The nanobody in this run covered a largely helical surface of an AraC-family transcriptional regulator from Sinorhizobium. Its CDR1 and CDR3 lay over a patch of aromatic and charged side chains, while CDR2 and the framework reached toward the C-terminal end of the target chain.

Target sequence: MVQDSCDLLAQQVDQKITLSKLARMIGTNRTTLVNRFEASFNCGPMTWLRHYRMTLAAGSLRNGHESVATVAESLGYENSNNFSTAFKAFHGLSPLRYRKMVAGREKPA

Starting nanobody: QVQLQESGGGLVQPGGSLRLSCAASGSISNVFLMGWYRQTPGNQRELVATIYSRGTTVYADSLKGRFTISRENAENTVYLQMNSLKPEDTAIYYCKYVAPASRDDFANYWGQGTQVTVSS

The two are predicted to dock like this:
Amino acid sequence: MVQDSCDLLAQQVDQKITLSKLARMIGTNRTTLVNRFEASFNCGPMTWLRHYRMTLAAGSLRNGHESVATVAESLGYENSNNFSTAFKAFHGLSPLRYRKMVAGREKPA
Amino acid sequence: QVQLQESGGGLVQPGGSLRLSCAASGSISNVFLMGWYRQTPGNQRELVATIYSRGTTVYADSLKGRFTISRENAENTVYLQMNSLKPEDTAIYYCKYVAPASRDDFANYWGQGTQVTVSS
């Protein structure tokens, strides 16, 4: 259940997905799903998804050349300001500054 | 309350090595991200290295492979092995954890910092 839910969330990382939709796709109810995630991760599925999106964001900024706005959109954020705020809260620095520190000089803009 | 404490800092000669460690006091589990940051006077805190719960690591490009981040099996301890140290590595080094705070949120935890000084 939990592993299948994580796999499904990862496959749909760029999509708007709700707890109700996830539970239905897995064949369970919301309460059971949340309880299983809390036992495994000490958080709910939607909080797990937020952390996963932040992990992918870091990878995209390190390895890719797309704008911050494009990276935000690819991870399901409608607003690049909301993405930048969440990124800074999670990683400790803005997306643009993060890219400067972790992307090599030989990577084109 | 979770508190982080760094250790392993000190004075070292150029070319030397240090190993920093960071341990959490209190109950903390399922840490999403552990990381090391450093700061010199008058400058913004900069990323050194991060390690994610699934083992992926990220390093500041300027380190050129001289540092290695790792985490212990208990998931509550992170290390920074610092090799080939240079005077420009002199800074206060901070650890940071990101972990669940509630069903719907996570929190950032910062250490108080440990001084690393590289000079002959």

Residues are numbered sequentially along each chain, not by an antibody scheme. However believable they look, the structures and binding effects described here were computed and never measured.

## Step 1: F32I+Y52G

In CDR1, F32 packed against the target's C43, H51 and F90; in CDR2, Y52 lay on target T55 and H91, hydrogen bonding to the latter. With F32I+Y52G, predicted affinity decreased sharply and no reliable pose emerged. Losing both aromatic rings probably removed too much packing, and the starting design stayed the best so far.

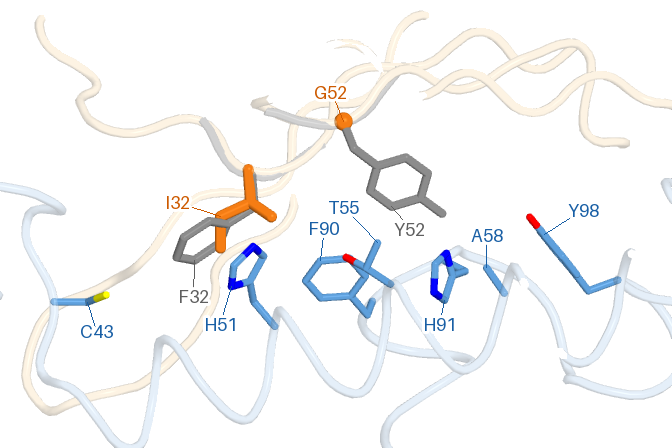
F32I+Y52G overlaid on the earlier pose near target C43, H51, T55, F90 and H91, with old side chains gray, new ones orange and target residues blue. The close-ups each come from a single predicted structure, whose polar contacts are dashed; the text goes by what most predictions agree on, which may be fewer bonds.

## Step 2: V58D+D105T

V58 in CDR2 rested on target R62 and V102, while D105 in CDR3 only grazed target T47 and R50. The modelled interaction got stronger, and both edits were carried forward. D58 formed a salt bridge with R62 and a hydrogen bond to target Y98, whereas T105 remained peripheral. Pairing an acid with that arginine is the likeliest explanation, though the edits were not separated. Elsewhere, F32 left target F90, and the binder's R45 and Y52 lost hydrogen bonds.

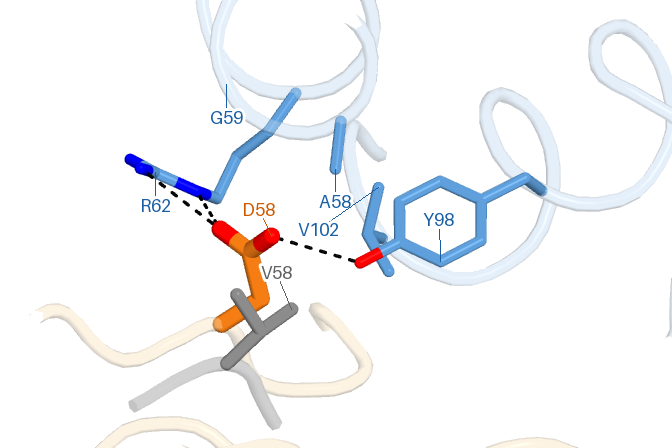
V58D beside target R62, Y98 and V102.

## Step 3: D58Y+R103Q

D58 held its new salt bridge. R103 in CDR3 made another with target E38, packed on V34, and bonded through its backbone to G44 and T47. The variant was predicted to bind far worse and was dropped. It had no dependable pose, plausibly because neither replacement could sustain a salt bridge.

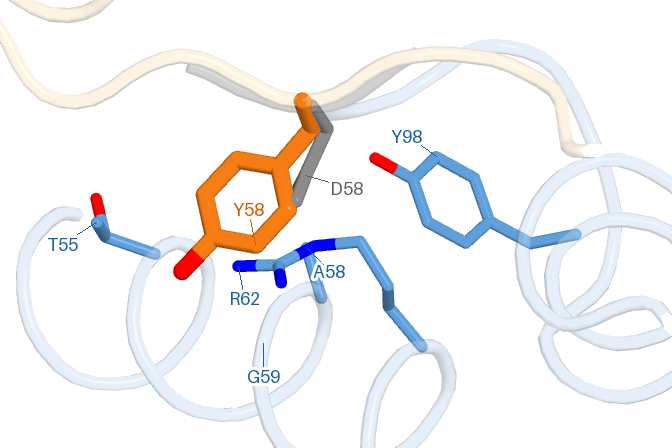
D58Y overlaid on the earlier pose near target R62 and Y98.

## Step 4: N108Y

N108 in CDR3 hydrogen bonded to the backbone of target A89. Predicted affinity increased with N108Y, making this the best design so far. The tyrosine packed on target A89 and F90, suggesting that this spot rewards a broad ring. The binder's K96 took up a bond to the A89 backbone, its Y37 packed on target H91, and its R45 regained a backbone bond to target R97.

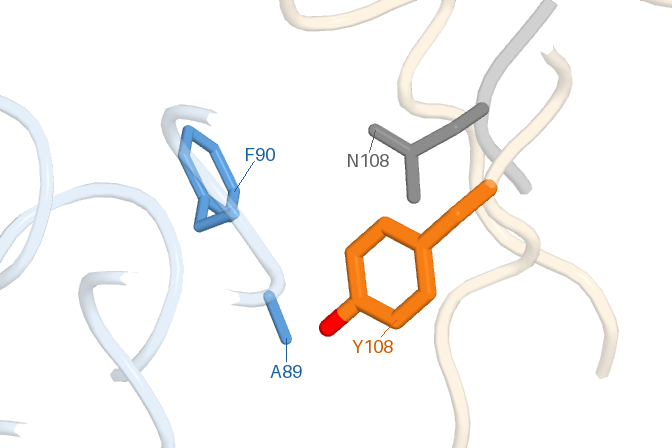
N108Y with target A89 and F90.

## Step 5: R54S+F106L

R54 in CDR2 had no lasting contact with the target, while F106 in CDR3 lay against target T47, R50, H51 and F90. The pair was predicted to boost binding and joined the best design so far. S54 stayed clear, L106 kept T47 and F90, and the binder's F32 gained packing on target W48. The smaller leucine may have let the loops settle, although removing a positive charge near an arginine-rich surface could also have helped.

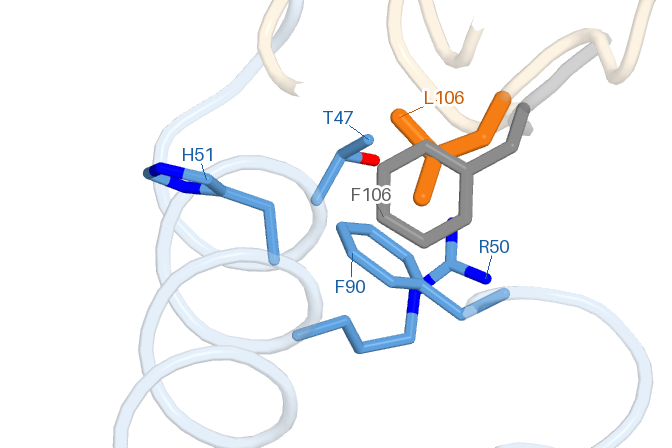
F106L among target T47, R50, H51 and F90.

## Step 6: S102Y+Y108R

S102 in CDR3 just brushed target N42 and C43, and Y108 covered target A89 and F90. The modelled interaction became much weaker, so the edits were discarded. No convincing pose remained. Arginine probably replaced the ring's packing poorly, but a bulky tyrosine at 102 might equally have crowded the loop.

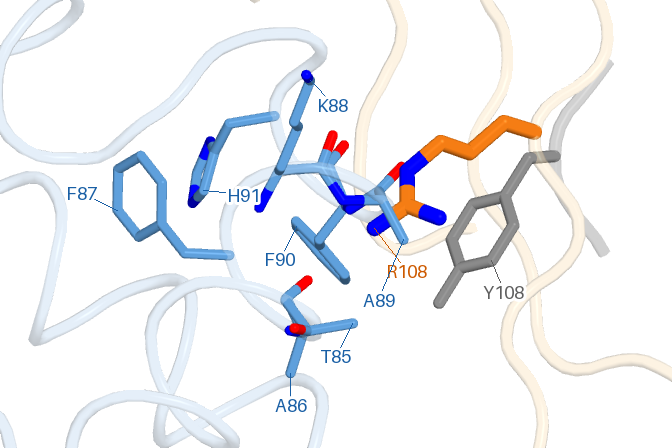
Y108R overlaid on the earlier pose near target A89 and F90.

## Step 7: L33G

L33 in CDR1 packed on target F90. On its own, L33G was predicted to diminish binding greatly, and the leucine stayed. Glycine made no steady contact, and small gains at the binder's Y52 and D58 did not compensate. The edit likely left a hole beside F90 and may have loosened CDR1.

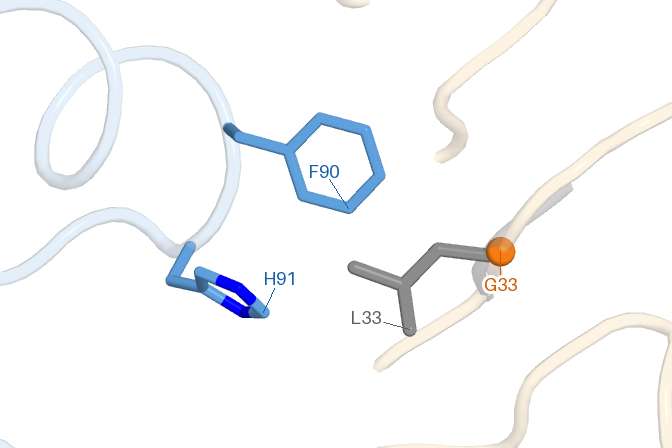
L33G beside target F90 and H91.

## Step 8: D104Y

D104 in CDR3 bonded to target R50 through its own backbone. Predicted affinity fell steeply with D104Y, which was not kept. The nanobody adopted a different pose, with Y104 on target Q11, V13 and D14. A backbone bond needs no particular side chain, so the aspartate may have mattered for loop shape or for its charge near R50.

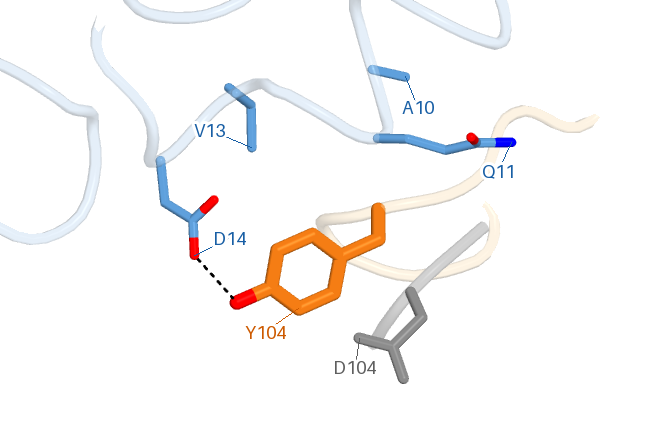
D104Y near target Q11, V13 and D14, with the old binder overlaid on the new pose.

## Step 9: R103E

R103 lay along target V34 and paired with E38. With its charge reversed, the nanobody was predicted to bind worse, and arginine was retained. E103 preserved only the backbone bond to target T47. The lost salt bridge and packing probably account for this, perhaps along with repulsion from E38.

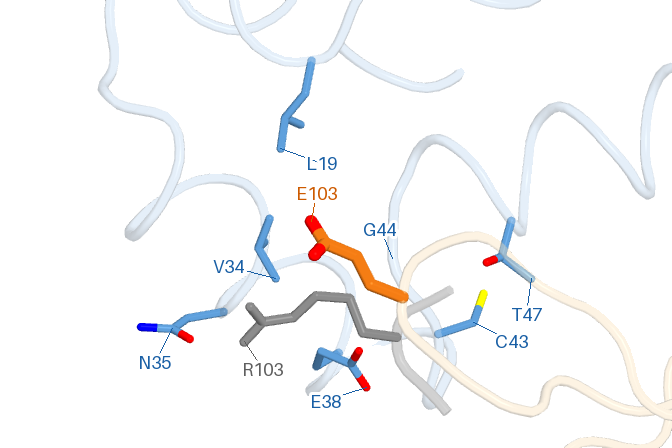
R103E near target V34, E38, G44 and T47.

## Step 10: R103K+D104L

These CDR3 neighbours tied the loop to target V34, E38, G44, T47 and R50. Replacing both made the modelled interaction far weaker, and neither edit was adopted. No trustworthy pose was found. Lysine kept the positive charge, so either arginine's shape mattered or leucine, like tyrosine, was unsuited to position 104.

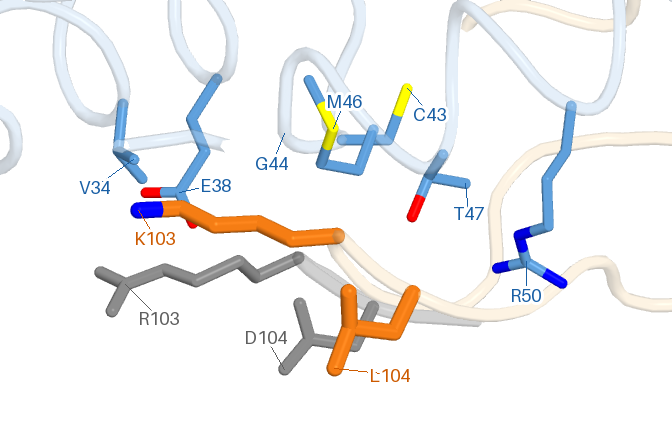
R103K+D104L overlaid on the earlier pose near target E38, T47 and R50.

## Step 11: F32L+Y52L

F32 now sat against target C43, W48 and H51, and Y52 against target T55 and H91. A large decrease in predicted affinity followed, leaving the best design so far unchanged. The complex had no well-defined pose. As in step 1, aliphatic or smaller residues seemed unable to replace both rings, though one position could bear most of the cost.

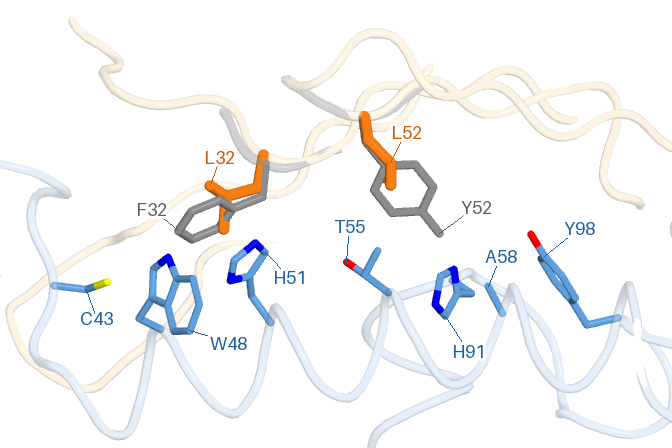
F32L+Y52L overlaid on the earlier pose near target W48, H51, T55 and H91.

## Step 12: N30G+Y108N

N30 in CDR1 leaned on target F41, and Y108 on target A89 and F90. This combination was predicted to diminish binding and was set aside. G30 merely skimmed target N42, N108 hardly reached its partners, and the binder's K96 lost its bond to the F90 backbone. That agreed with step 4, although the glycine may have contributed.

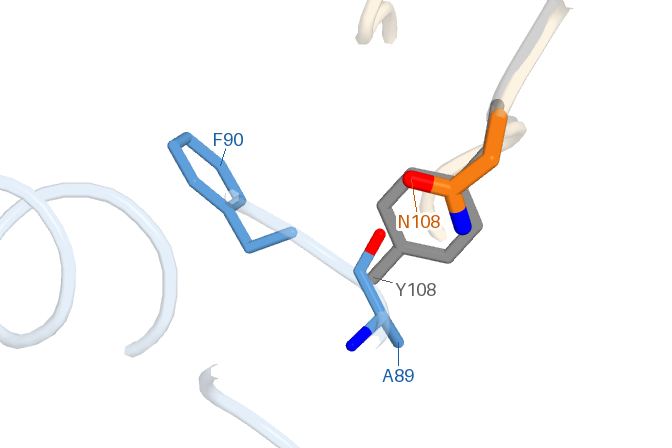
Y108N with target A89 and F90.

## Step 13: Y59G+D104E

Y59 in CDR2 made only glancing contact with target M101 and V102, while the backbone of D104 bonded to target R50. Predicted affinity was essentially unchanged, and the edits were not carried forward. G59 stayed marginal, and E104 made backbone bonds to target T47 and R50. Unless the effects cancelled, the ring at 59 was dispensable and either acid could serve at 104.

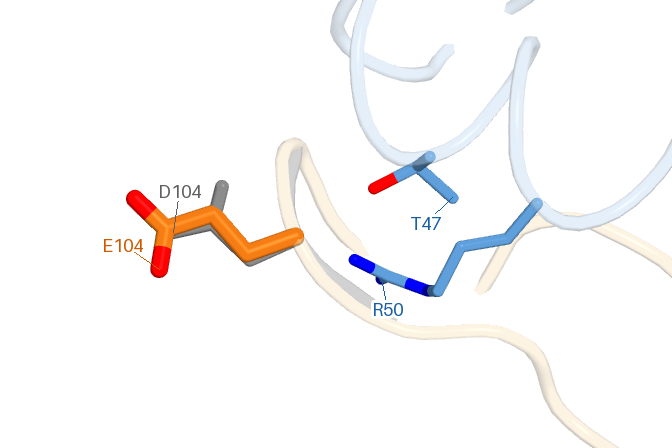
D104E beside target T47 and R50.

## Step 14: D58E+R103S

D58 engaged target R62 and Y98, and R103 engaged target V34 and E38. The modelled interaction weakened greatly, and both edits were dropped. E58 kept the salt bridge but lost its packing and the Y98 bond; S103 kept only backbone bonds. The binder's K96 also released the target F90 backbone. Since R103E alone cost less, the longer acid at 58 may have added to the loss.

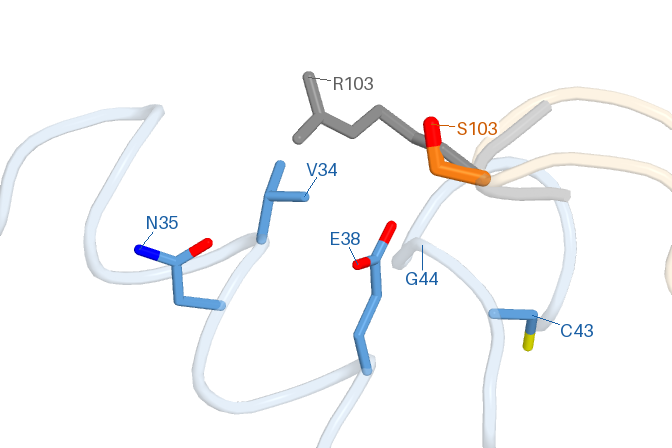
R103S near target V34, E38 and G44.

## Step 15: P100T+S102M

In CDR3, P100 packed on target N42 and C43, which S102 scarcely reached. The resulting nanobody was predicted to bind much worse and went no further. It lacked a credible pose. Proline may have braced the loop, or methionine may have been too large for 102.

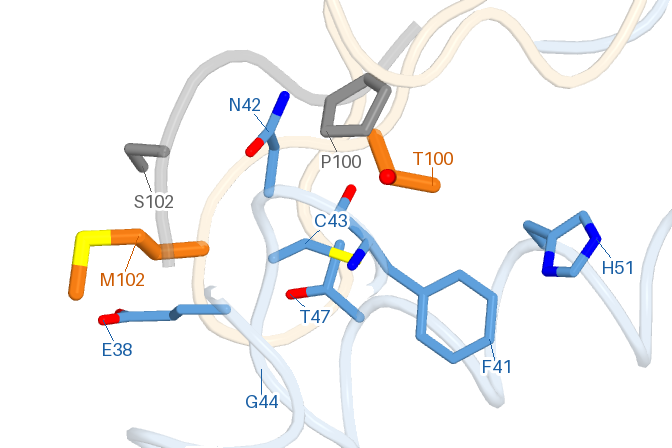
P100T+S102M overlaid on the earlier pose near target N42 and C43.

## Step 16: F32L+P100Y

F32 and P100 both touched target C43, with F32 also on W48 and H51, and P100 on N42. Predicted affinity dropped heavily, so both original residues stayed. No pose could be assigned with confidence. Changing both probably disrupted their shared fit around C43.

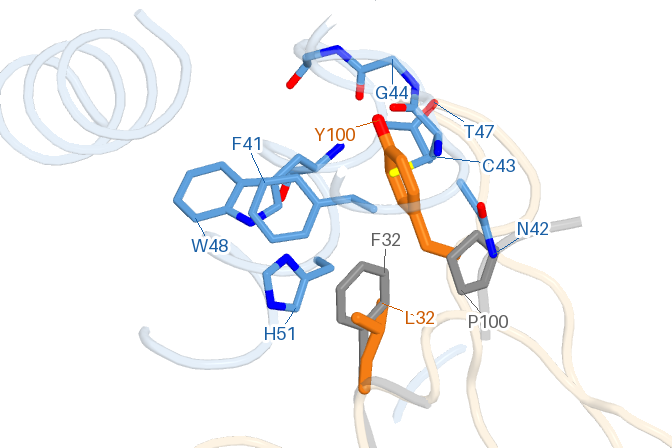
F32L+P100Y overlaid on the earlier pose near target N42, C43, W48 and H51.

## Step 17: F32G+L33T

Together, F32 and L33 spanned target C43, W48, H51 and F90. These edits were predicted to diminish binding severely and were rejected. The model yielded no settled pose, consistent with stripping CDR1 of its hydrophobic bulk.

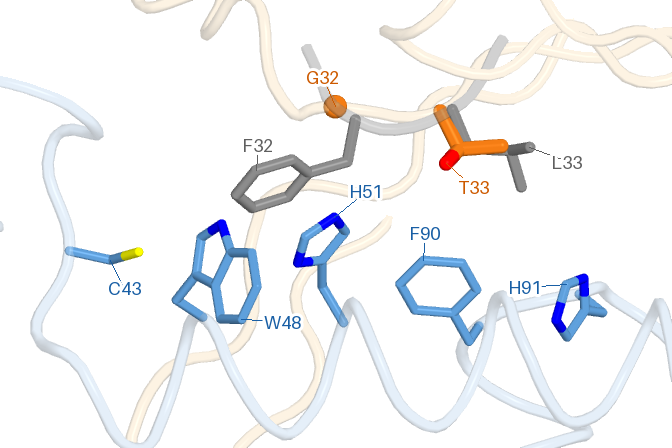
F32G+L33T overlaid on the earlier pose near target W48, H51 and F90.

## Step 18: D58W+Y59F

D58 paired with target R62 and bonded to Y98, while Y59 sat at the fringe by target M101 and V102. The modelled interaction got much weaker, and the pair was not kept. W58 packed on target G59 and R62 without either polar bond, F59 stayed marginal, and the binder's F32 left target W48. Given that even glycine had seemed tolerable at 59, losing the aspartate was the likelier cause.

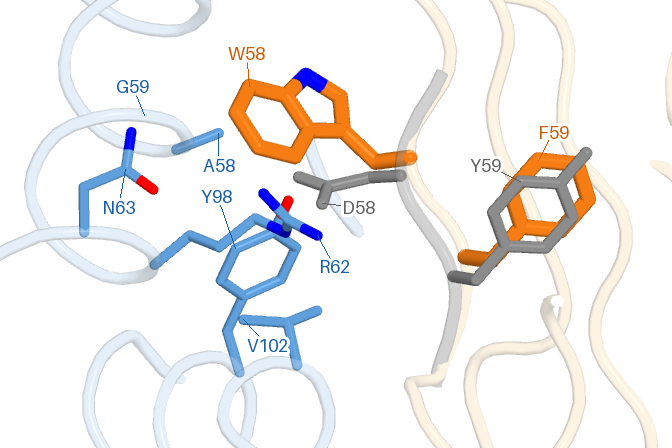
D58W+Y59F near target G59, R62, Y98 and V102.

## Step 19: N30S+Y108F

N30 rested on target F41, and Y108 on target A89 and F90. Predicted affinity decreased substantially, and the best design so far stood. S30 hydrogen bonded to the F41 backbone in place of packing, and F108 kept both of the tyrosine's partners. These contacts do not explain so large a loss.

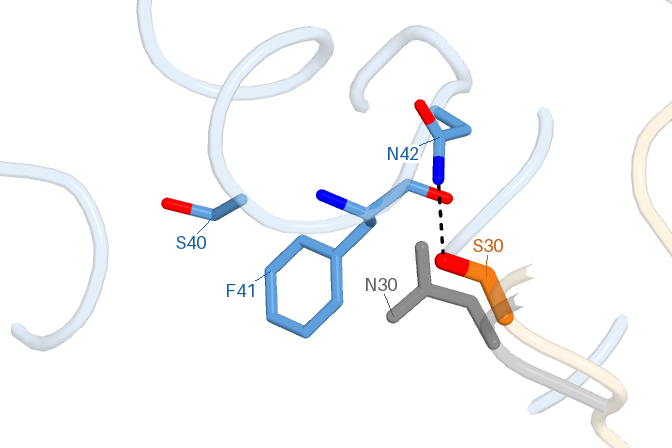
N30S beside target S40, F41 and N42.

## What the predictions favor

The best design overall came from step 5 and carried R54S+V58D+D105T+F106L+N108Y. It had a confidently modelled interface and was predicted to bind far better than the starting nanobody.

Final nanobody: QVQLQESGGGLVQPGGSLRLSCAASGSISNVFLMGWYRQTPGNQRELVATIYSSGTTDYADSLKGRFTISRENAENTVYLQMNSLKPEDTAIYYCKYVAPASRDTLAYYWGQGTQVTVSS

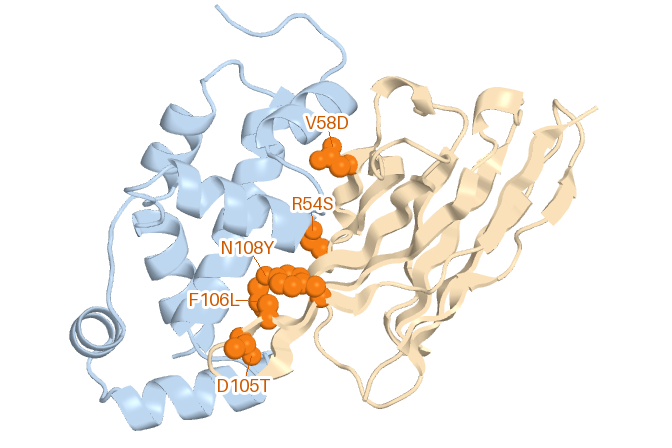
The final complex, with the target pale blue, the binder pale orange and side chains that differ from the start as orange spheres.

The predictions favor hydrophobic packing around target F90, supplied by the binder's L33, V98, L106 and Y108. Single edits supported leucine over glycine at 33 and tyrosine over asparagine at 108. They also favor keeping the binder's F32 against target C43, W48 and H51, its Y52 against target T55 and H91, and its P100 against target N42 and C43, though these were only changed in pairs. Framework contacts with target H91, R97, Y98 and M101 supported the interface but were never edited.

Matched charges flank that centre: a short acid at binder position 58 for target R62 and Y98, and arginine at 103 for target E38 and V34. Position 104, near target R50, appears to suit aspartate or glutamate. The predictions argue against shrinking the hydrophobic side chains of CDR1, breaking either salt bridge, or placing a bulky uncharged residue at 104. Even conservative changes at 30 and 108 deserve caution, since together they sharply lowered predicted affinity.